# Editing an antibody against a bacterial aldolase

A lone tryptophan sits among histidines and charged side chains at a largely helical site on 2,4-dihydroxyhept-2-ene-1,7-dioic acid aldolase from Halotalea alkalilenta. Our binder is an antibody Fv.

Target: MPVSHALTSTTNPELVINKLKRHWAHKENLTLSEHTDGLLIQFSRGRCLLTTQGNTLVAQLDSDDEAAHGHLETVMKEHLERFSPRDETLVLEWRRG

Starting design: VH: EVQLVESGGGLVQPGGSLRLSCAASGFTVSIYVIHWVRQAPGKGLEWVAYIYANVDIWYYADSVKGRFTISADTSKNTAYLQMNSLRAEDTAVYYCARSPSPLDGDDFSIGYFSYWGQGTLVTVSS VL: DIQMTQSPSSLSASVGDRVTITCRASQSIDSYLAWYQQKPGKAPKLLIYSASSLQSGVPSRFSGSRSGTDFTLTISSLQPEDFATYYCQQYRYNPFTFGQGTKVEIK

Structure prediction before any mutation:
């Protein structure tokens, strides 16, 4: 199973997570669940755990296969970057392992 | 059936104000991205602003920032464009437009416009 | 801001002609490129999204392609209803920007 992680600085990681939670609240092909200090997102072909550590948004992504993983890395990067706090530029970079 | 109906256009003097409305039916305004796009007479299309009310994000073109305010009223299923300090170069047909559902597929494509209203004309003239 | 340079600004063609319109982005926009058709007095109509994906209900004679930052709209056999103005538009980065348009006229 391919696995990636990202550590991203933002002044308000909880806000970013909450925007994503509101965005996907009604999406039929995924599930959102509260996890210790974060949000677990269950996709059809993978899962992403979002947590906060101070001013750090921590993302862990694992997927069923490499094709799903590349797609989900793109999906998560695009969503999290667009939901950055106002007047910030959030840049998310995935690292394997 | 998805529909967008603009209203509130008219003739206004430079420095004046006008509020445009985009009444939506067939979908809930707050969970989609609503755009304003304008077209000056005989000219091309210019993107003006968007709002995604569900997650409290909005963005403005530099040409209107500080003068225009986009908003949405979920109870009326309507988006608005408040235009202040109007100038002659703001004369245009103003369209409201909607992105595809941000929930269809997995990509977050908020910037292309699958549904358009018919437009409302704003004329800024002495 | 990303400039979208569309060419030609106008062209004349006959029914049945193959028509190509190009659009160049001033920097990489990946495939976040849409094409619109607009007839006089009407709102624009989406033809192509994601550079090459055909919008539902759009005739198959329309196609889009990408090579780097160069994008092409092709009409394989022009029909009478295709005389219109065509716009490209990038949606990768704020602010979203359009090309200046290409008017396709009857010869």
């Amino acid at each position: 199973m391919p696995v990636s992680h990202a550590l991203t600085s933002t002044t308000n990681p909880e806000l970013v997570i909450n925007k994503l939670k509101r965005h996907w609240a009604h999406k039929e092909n995924l599930t959102l669940s509260e996890h210790t200090d974060g949000l677990l997102i269950q996709f059809s072909r993978g899962r992403c755990l979002l947590t906060t550590q101070g001013n750090t948004l921590v993302a862990q992504l694992d997927s069923d296969d490499e094709a799903a993983h590349g797609h989900l890395e793109t999906v998560m990067k695009e969503h999290l970057e667009r939901f950055s706090p106002r007047d910030e530029t959030l840049v998310l970079e995935w690292r394997r392992g | 059936e998805v529909q967008l109906v603009e209203s509130g256009g008219g003739l206004v003097q430079p420095g004046g104000s006008l509020r445009l409305s985009c009444a939506a039916s067939g979908f809930t305004v707050s969970i989609y991205v609503i755009h304003w796009v304008r077209q000056a007479p005989g000219k091309g299309l210019e993107w003006v602003a968007y709002i995604y009310a569900n997650v409290d994000i909005w963005y403005y073109a530099d040409s209107v920032k500080g003068r225009f305010t986009i908003s949405a009223d979920t109870s009326k299923n309507t988006a608005y464009l408040q235009m202040n300090s109007l100038r002659a170069e703001d004369t245009a047909v103003y369209y409201c437009a909607r992105s595809p559902s941000p929930l269809d597929g997995d990509d977050f494509s908020i910037g292309y416009f699958s549904y358009w209203g018919q437009g409302t004309l704003v004329t800024v003239s002495s | 801001d990303i400039q979208m340079t569309q060419s030609p600004s106008s062209l004349s063609a006959s029914v049945g002609d193959r028509v190509t319109i190009t659009c160049r982005a001033s920097q990489s926009i990946d495939s976040y490129l849409a094409w619109y058709q607009q007839k006089p007095g009407k709102a624009p109509k989406l033809l192509i999204y994601s550079a090459s994906s055909l919008q539902s209900g759009v005739p198959s004679r329309f196609s889009g392609s990408r090579s780097g930052t160069d994008f092409t709209l092709t009409i394989s056999s022009l029909q009478p209803e295709d005389f219109a103005t065509y716009y490209c538009q990038q949606y990768r980065y704020n602010p979203f920007t359009f090309g200046q348009g290409t008017k396709v006229e009857i010869k």

Structures and outcomes alike are computed, not measured, with each edit's effect inferred from the modelled interface. Binder residues carry HC (heavy chain) or LC (light chain), numbered sequentially along each chain; unprefixed residues are the target's. Each trial modifies the incumbent, the best design so far.

## Trial 1: HC Phe108 to Gly, LC Asn94 to Asp, LC Phe96 to Tyr

Q: What happens when CDR-H3 and CDR-L3 change together?

A: A large predicted loss. HC Phe108 packs against His23, His79, Arg82 and Phe83, whereas glycine only grazes the histidines. LC Asp94 gains a salt bridge to Arg82, and LC 96 remains peripheral. Glycine's flexibility and missing side chain may outweigh the new charge pair.

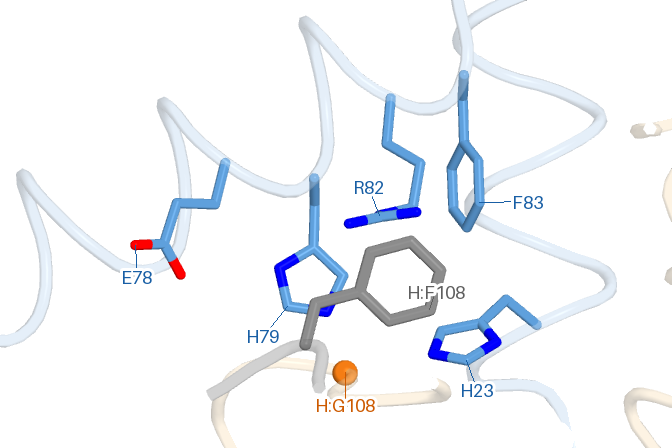
HC Phe108 to Gly near His23, His79, Arg82 and Phe83, with the old side chain gray, the new orange and the target blue. Each close-up shows one of several predicted models, with close polar atoms joined by dashes; the text follows the consensus of the predictions, so the two can differ.

## Trial 2: HC Leu103 to Lys, HC Asp107 to Tyr

Q: How do these CDR-H3 edits fare?

A: Predicted binding is stronger, making this the incumbent. HC Asp107 hardly reaches the target, but in a shifted pose tyrosine lies against Asn29, Leu30, Phe43, Leu72 and Val75. HC 103 trades His23, Trp24, His26 and Lys27 for Glu28. An aromatic ring plausibly suits that largely hydrophobic pocket, though neither edit is isolated.

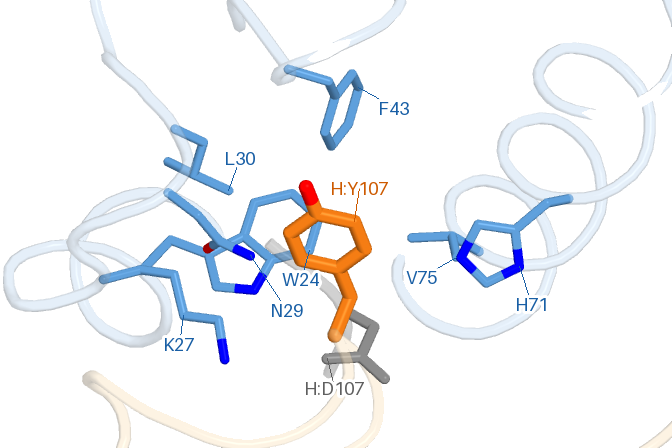
HC Asp107 to Tyr near Asn29, Leu30, Phe43 and Val75.

## Trial 3: HC Tyr59 to Arg, HC Gly105 to Pro, HC Ile110 to Val

Q: What follows from editing CDR-H2 and CDR-H3?

A: The predicted effect is strongly negative. HC Arg59 gains a hydrogen bond to Arg82's backbone, but the shorter HC Val110 loses packing on that residue. Proline, lacking an amide hydrogen, may disrupt the loop: HC 105 loses its backbone bond to Lys27, as does HC Asp106.

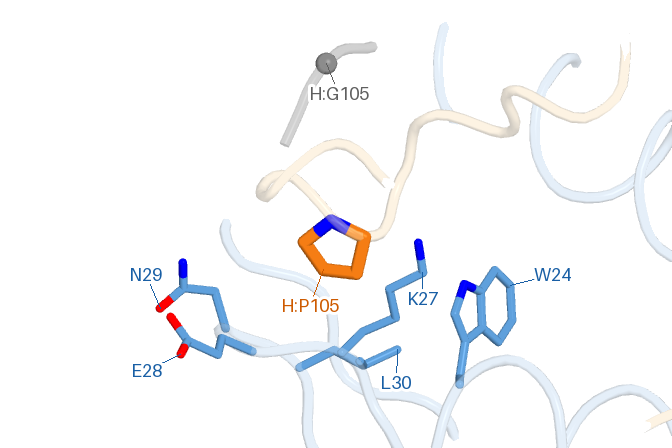
HC Gly105 to Pro near Lys27, Glu28 and Asn29.

## Trial 4: HC Tyr50 to Ser, HC Tyr52 to Arg, HC Asp106 to Gly

Q: Can two tyrosines and an aspartate be replaced?

A: Predicted binding is far weaker, and no reliable pose emerges. In the incumbent, HC Tyr52 packs and hydrogen-bonds with His23, HC Tyr50 skims Arg82, and HC Asp106's backbone bonds to Lys27. Arginine may be unwelcome on this basic face.

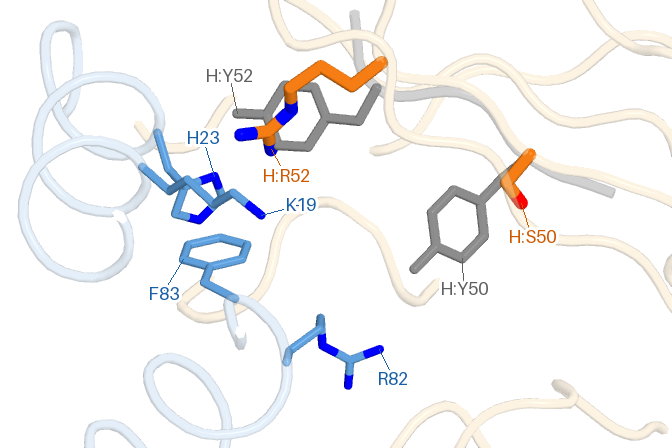
HC Tyr52 to Arg and HC Tyr50 to Ser, overlaid on the earlier pose near His23 and Arg82.

## Trial 5: HC Ile57 to Leu, HC Phe108 to Glu, HC Ile110 to Leu

Q: What do two leucines and an acid bring?

A: A predicted gain, and a new incumbent. HC 108 moves from packing on Glu78 and His79 to packing on His23, with a backbone bond to His79. That bond may help seat the loop. HC Leu57 keeps its Phe83 contact, while HC Leu110 touches Phe83 as well as Arg82.

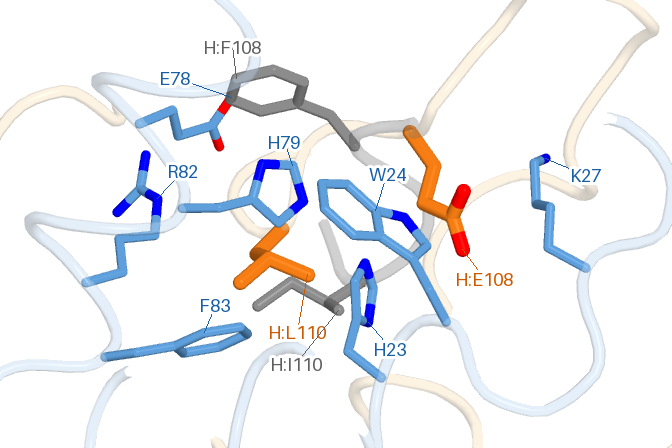
HC Phe108 to Glu and HC Ile110 to Leu near His23, His79, Arg82 and Phe83.

## Trial 6: HC Asp104 to Gln, LC Tyr32 to Lys, LC Arg92 to Trp

Q: How does rearranging charge play out?

A: It brings a large predicted loss. LC Trp92 packs on Thr74 and Glu78 and removes a like-charge approach to Lys77, but forfeits the salt bridge to Glu81. LC Lys32 gives up tyrosine's packing on Glu78, and HC Gln104 merely brushes Lys27. The lost bridge and ring may both matter.

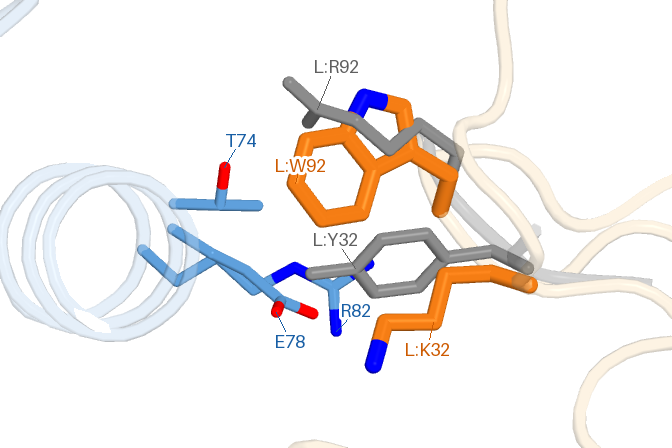
LC Arg92 to Trp and LC Tyr32 to Lys near Thr74, Glu78 and Arg82.

## Trial 7: HC Pro102 to Ser, HC Tyr107 to Ser, LC Phe96 to Ser

Q: What do three serines do?

A: They weaken predicted binding sharply. HC Tyr107 fills the pocket, now including Trp24, and bonds to Ser44's backbone; serine offers only a hydrogen bond to Lys27. LC 96 leaves Arg82, while HC 102 stays marginal. The emptied pocket is the likeliest cause.

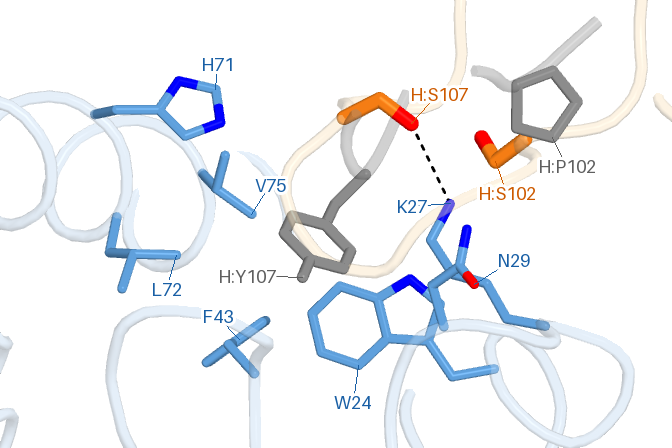
HC Tyr107 to Ser near Trp24, Lys27, Phe43 and Leu72.

## Trial 8: HC Val55 to Leu, HC Leu110 to Thr, LC Tyr32 to Phe

Q: How are these modest edits received?

A: The predicted effect is negative. HC Leu55 exchanges His23 for Phe83, HC Thr110 hydrogen-bonds to Arg82 instead of packing on it, and LC Phe32 spreads onto Thr74 and Lys77. Nearby HC Asn54 loses a bond to Arg22. These mixed changes identify no clear cause.

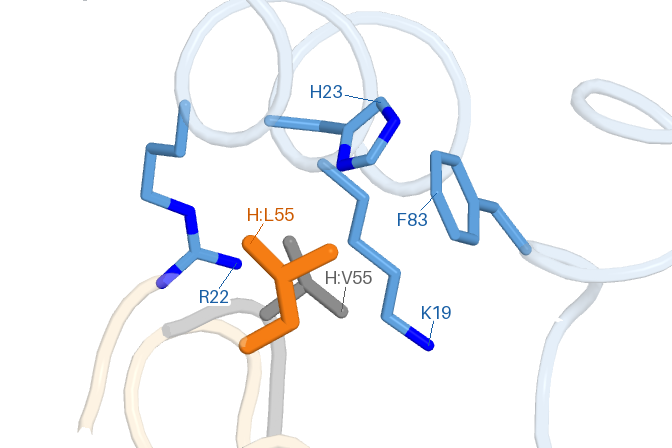
HC Val55 to Leu near Lys19, Arg22, His23 and Phe83.

## Trial 9: HC Leu57 to Ile, HC Leu110 to Ile

Q: Does restoring both isoleucines matter?

A: Predicted binding is essentially unchanged, and the incumbent stays. HC Ile57 still meets Phe83, while HC Ile110 moves from Arg82 and Phe83 to His23. Since this undoes two of trial 5's edits, that gain probably comes from HC Glu108.

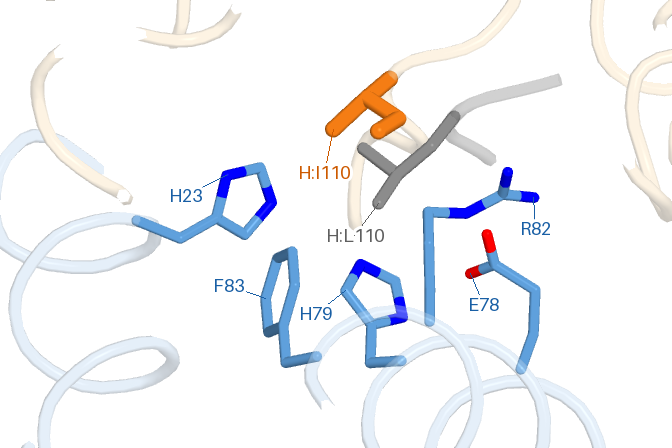
HC Leu110 to Ile near His23, Arg82 and Phe83.

## Trial 10: HC Tyr107 to Phe, LC Phe96 to Ile

Q: What if one ring loses its hydroxyl and another goes entirely?

A: The predicted loss is large. The pose shifts, HC Phe107 leaves the pocket to rest on His79, and LC Ile96 loses Arg82. Tyrosine's hydroxyl may help hold the ring in place, although the LC edit could also contribute.

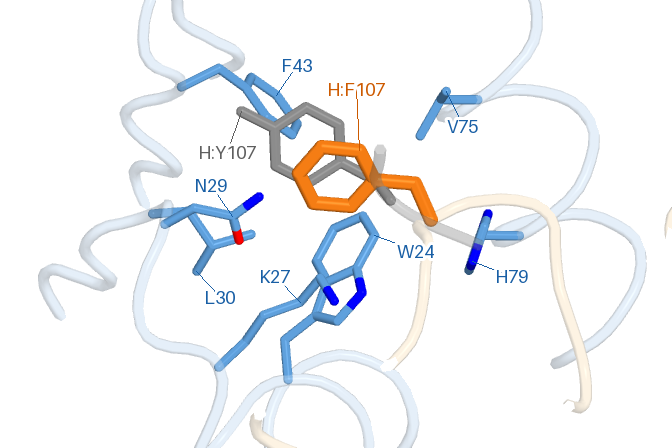
HC Tyr107 to Phe near Trp24, Leu30, Phe43 and His79.

## Trial 11: HC Leu57 to Phe, HC Tyr107 to Lys, HC Leu110 to Ile

Q: Where does this heavy-chain trio lead?

A: To much weaker predicted binding, without a dependable pose. HC Ile110 is tolerated in trial 9, so suspicion falls on placing a charge at the hydrophobic pocket, or a bulkier ring beside Phe83.

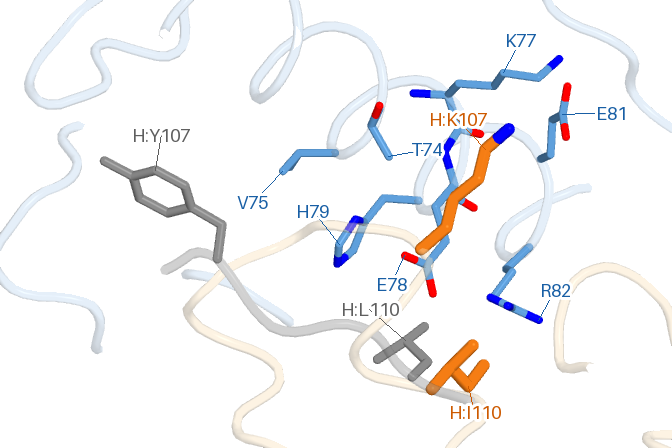
HC Tyr107 to Lys and HC Leu110 to Ile, overlaid on the earlier pose near Val75, His79 and Arg82.

## Trial 12: HC Leu57 to Asp, HC Leu110 to Lys

Q: Can charges stand in for leucines?

A: The predicted effect is heavily negative, and the pose is uncertain. Both leucines pack on Phe83, where charged groups would be costly to bury. HC Lys110 might also repel Arg82.

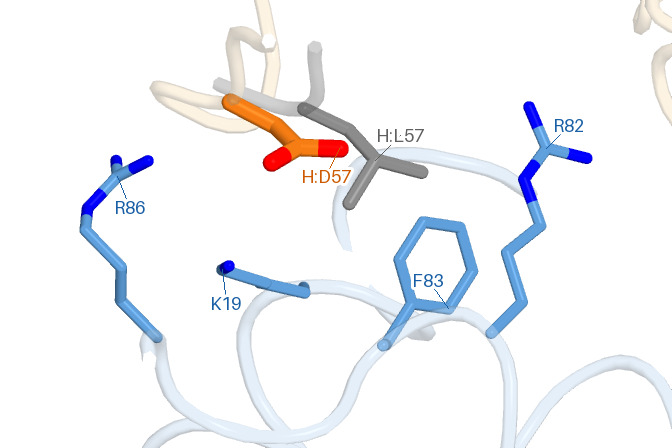
HC Leu57 to Asp near Lys19, Phe83 and Arg86.

## Trial 13: HC Asp106 to Gly, LC Tyr32 to Met

Q: What comes of editing CDR-H3 and CDR-L1?

A: Predicted binding weakens. HC Gly106 retains the backbone bond to Lys27, and LC Met32 still packs on Glu78, so the contacts do not explain the loss.

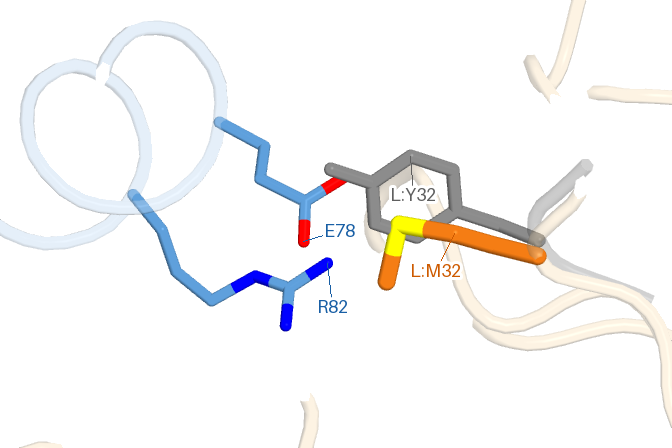
LC Tyr32 to Met near Glu78 and Arg82.

## Trial 14: HC Leu110 to Ser, LC Asp30 to Thr

Q: How do two small hydroxyl side chains perform?

A: A large predicted loss follows. HC Ser110 gives up packing on Arg82 and Phe83, and LC Thr30 only skims Thr74. LC Tyr91's bond to Arg82 and LC Arg92's bridge to Glu81 also vanish, suggesting that nonpolar bulk at HC 110 supports neighbouring contacts.

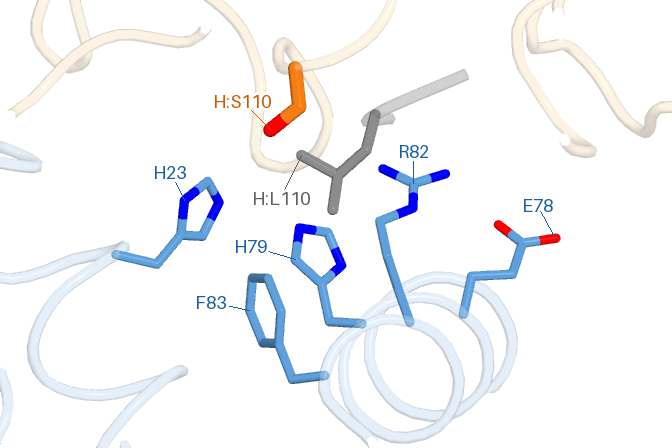
HC Leu110 to Ser near His23, Arg82 and Phe83.

## Trial 15: HC Glu108 to Pro, HC Leu110 to Ile

Q: What does proline do here, alongside isoleucine?

A: The predicted effect is positive, and this becomes the incumbent. HC Pro108 drops the His23 contact but keeps the backbone bond to His79, and HC Ile110 packs on Arg82. HC Asp104 gains a backbone bond to Lys27. Proline may stiffen the loop in a useful shape, though it is not tested alone.

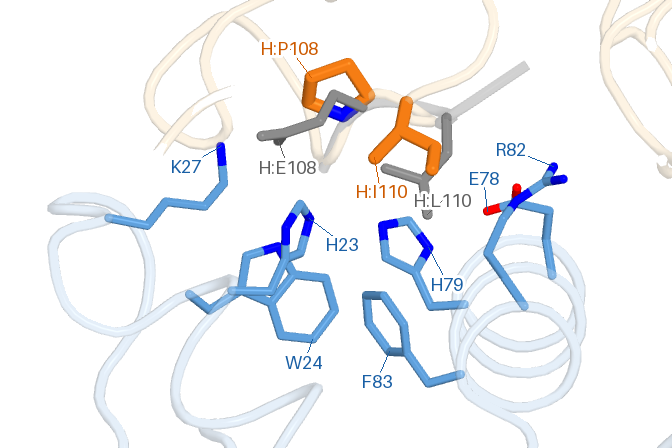
HC Glu108 to Pro and HC Leu110 to Ile near His23, His79 and Arg82.

## Trial 16: HC Gly105 to Ser, HC Ser109 to His, LC Tyr91 to Asn

Q: How do these polar edits fare?

A: Predicted binding falls steeply. HC His109 keeps serine's bond to Glu78 and adds packing, while LC Asn91 adds a bond to Arg82. However, HC 105 loses its backbone bonds to Lys27 and Asn29. As in trial 3, the loop may need a shape that glycine adopts most easily.

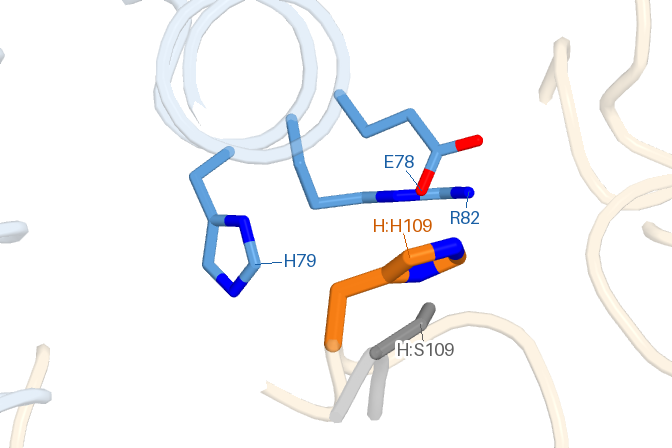
HC Ser109 to His near Glu78, His79 and Arg82.

## What the target wants

The best design comes from trial 15, with far stronger predicted binding than the start. It carries HC Leu57, HC Lys103, HC Tyr107 and HC Pro108.

Final design: VH: EVQLVESGGGLVQPGGSLRLSCAASGFTVSIYVIHWVRQAPGKGLEWVAYIYANVDLWYYADSVKGRFTISADTSKNTAYLQMNSLRAEDTAVYYCARSPSPKDGDYPSIGYFSYWGQGTLVTVSS VL: DIQMTQSPSSLSASVGDRVTITCRASQSIDSYLAWYQQKPGKAPKLLIYSASSLQSGVPSRFSGSRSGTDFTLTISSLQPEDFATYYCQQYRYNPFTFGQGTKVEIK

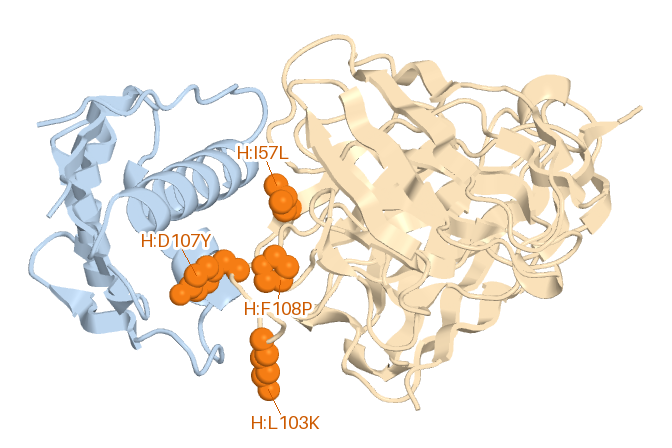
The final complex, target pale blue and binder pale orange, with changed side chains as orange spheres.

The predictions favor tyrosine at HC 107, filling the pocket of Trp24, Leu30, Phe43, Leu72 and Val75. Around it, they favor glycine at HC 105 for backbone bonds to Lys27 and Asn29, and proline at HC 108 beside His79. Leucine or isoleucine suits HC 57 and HC 110, against Phe83 and Arg82.

The favored designs also keep HC Tyr52 on His23, LC Tyr32 on Glu78, LC Phe96 on Arg82 and LC Arg92 paired with Glu81. Although these lessons come from combined edits, the predictions discourage replacing HC Tyr107 or HC Gly105, glycine at HC 108, charge at HC 57, and polar side chains at HC 110.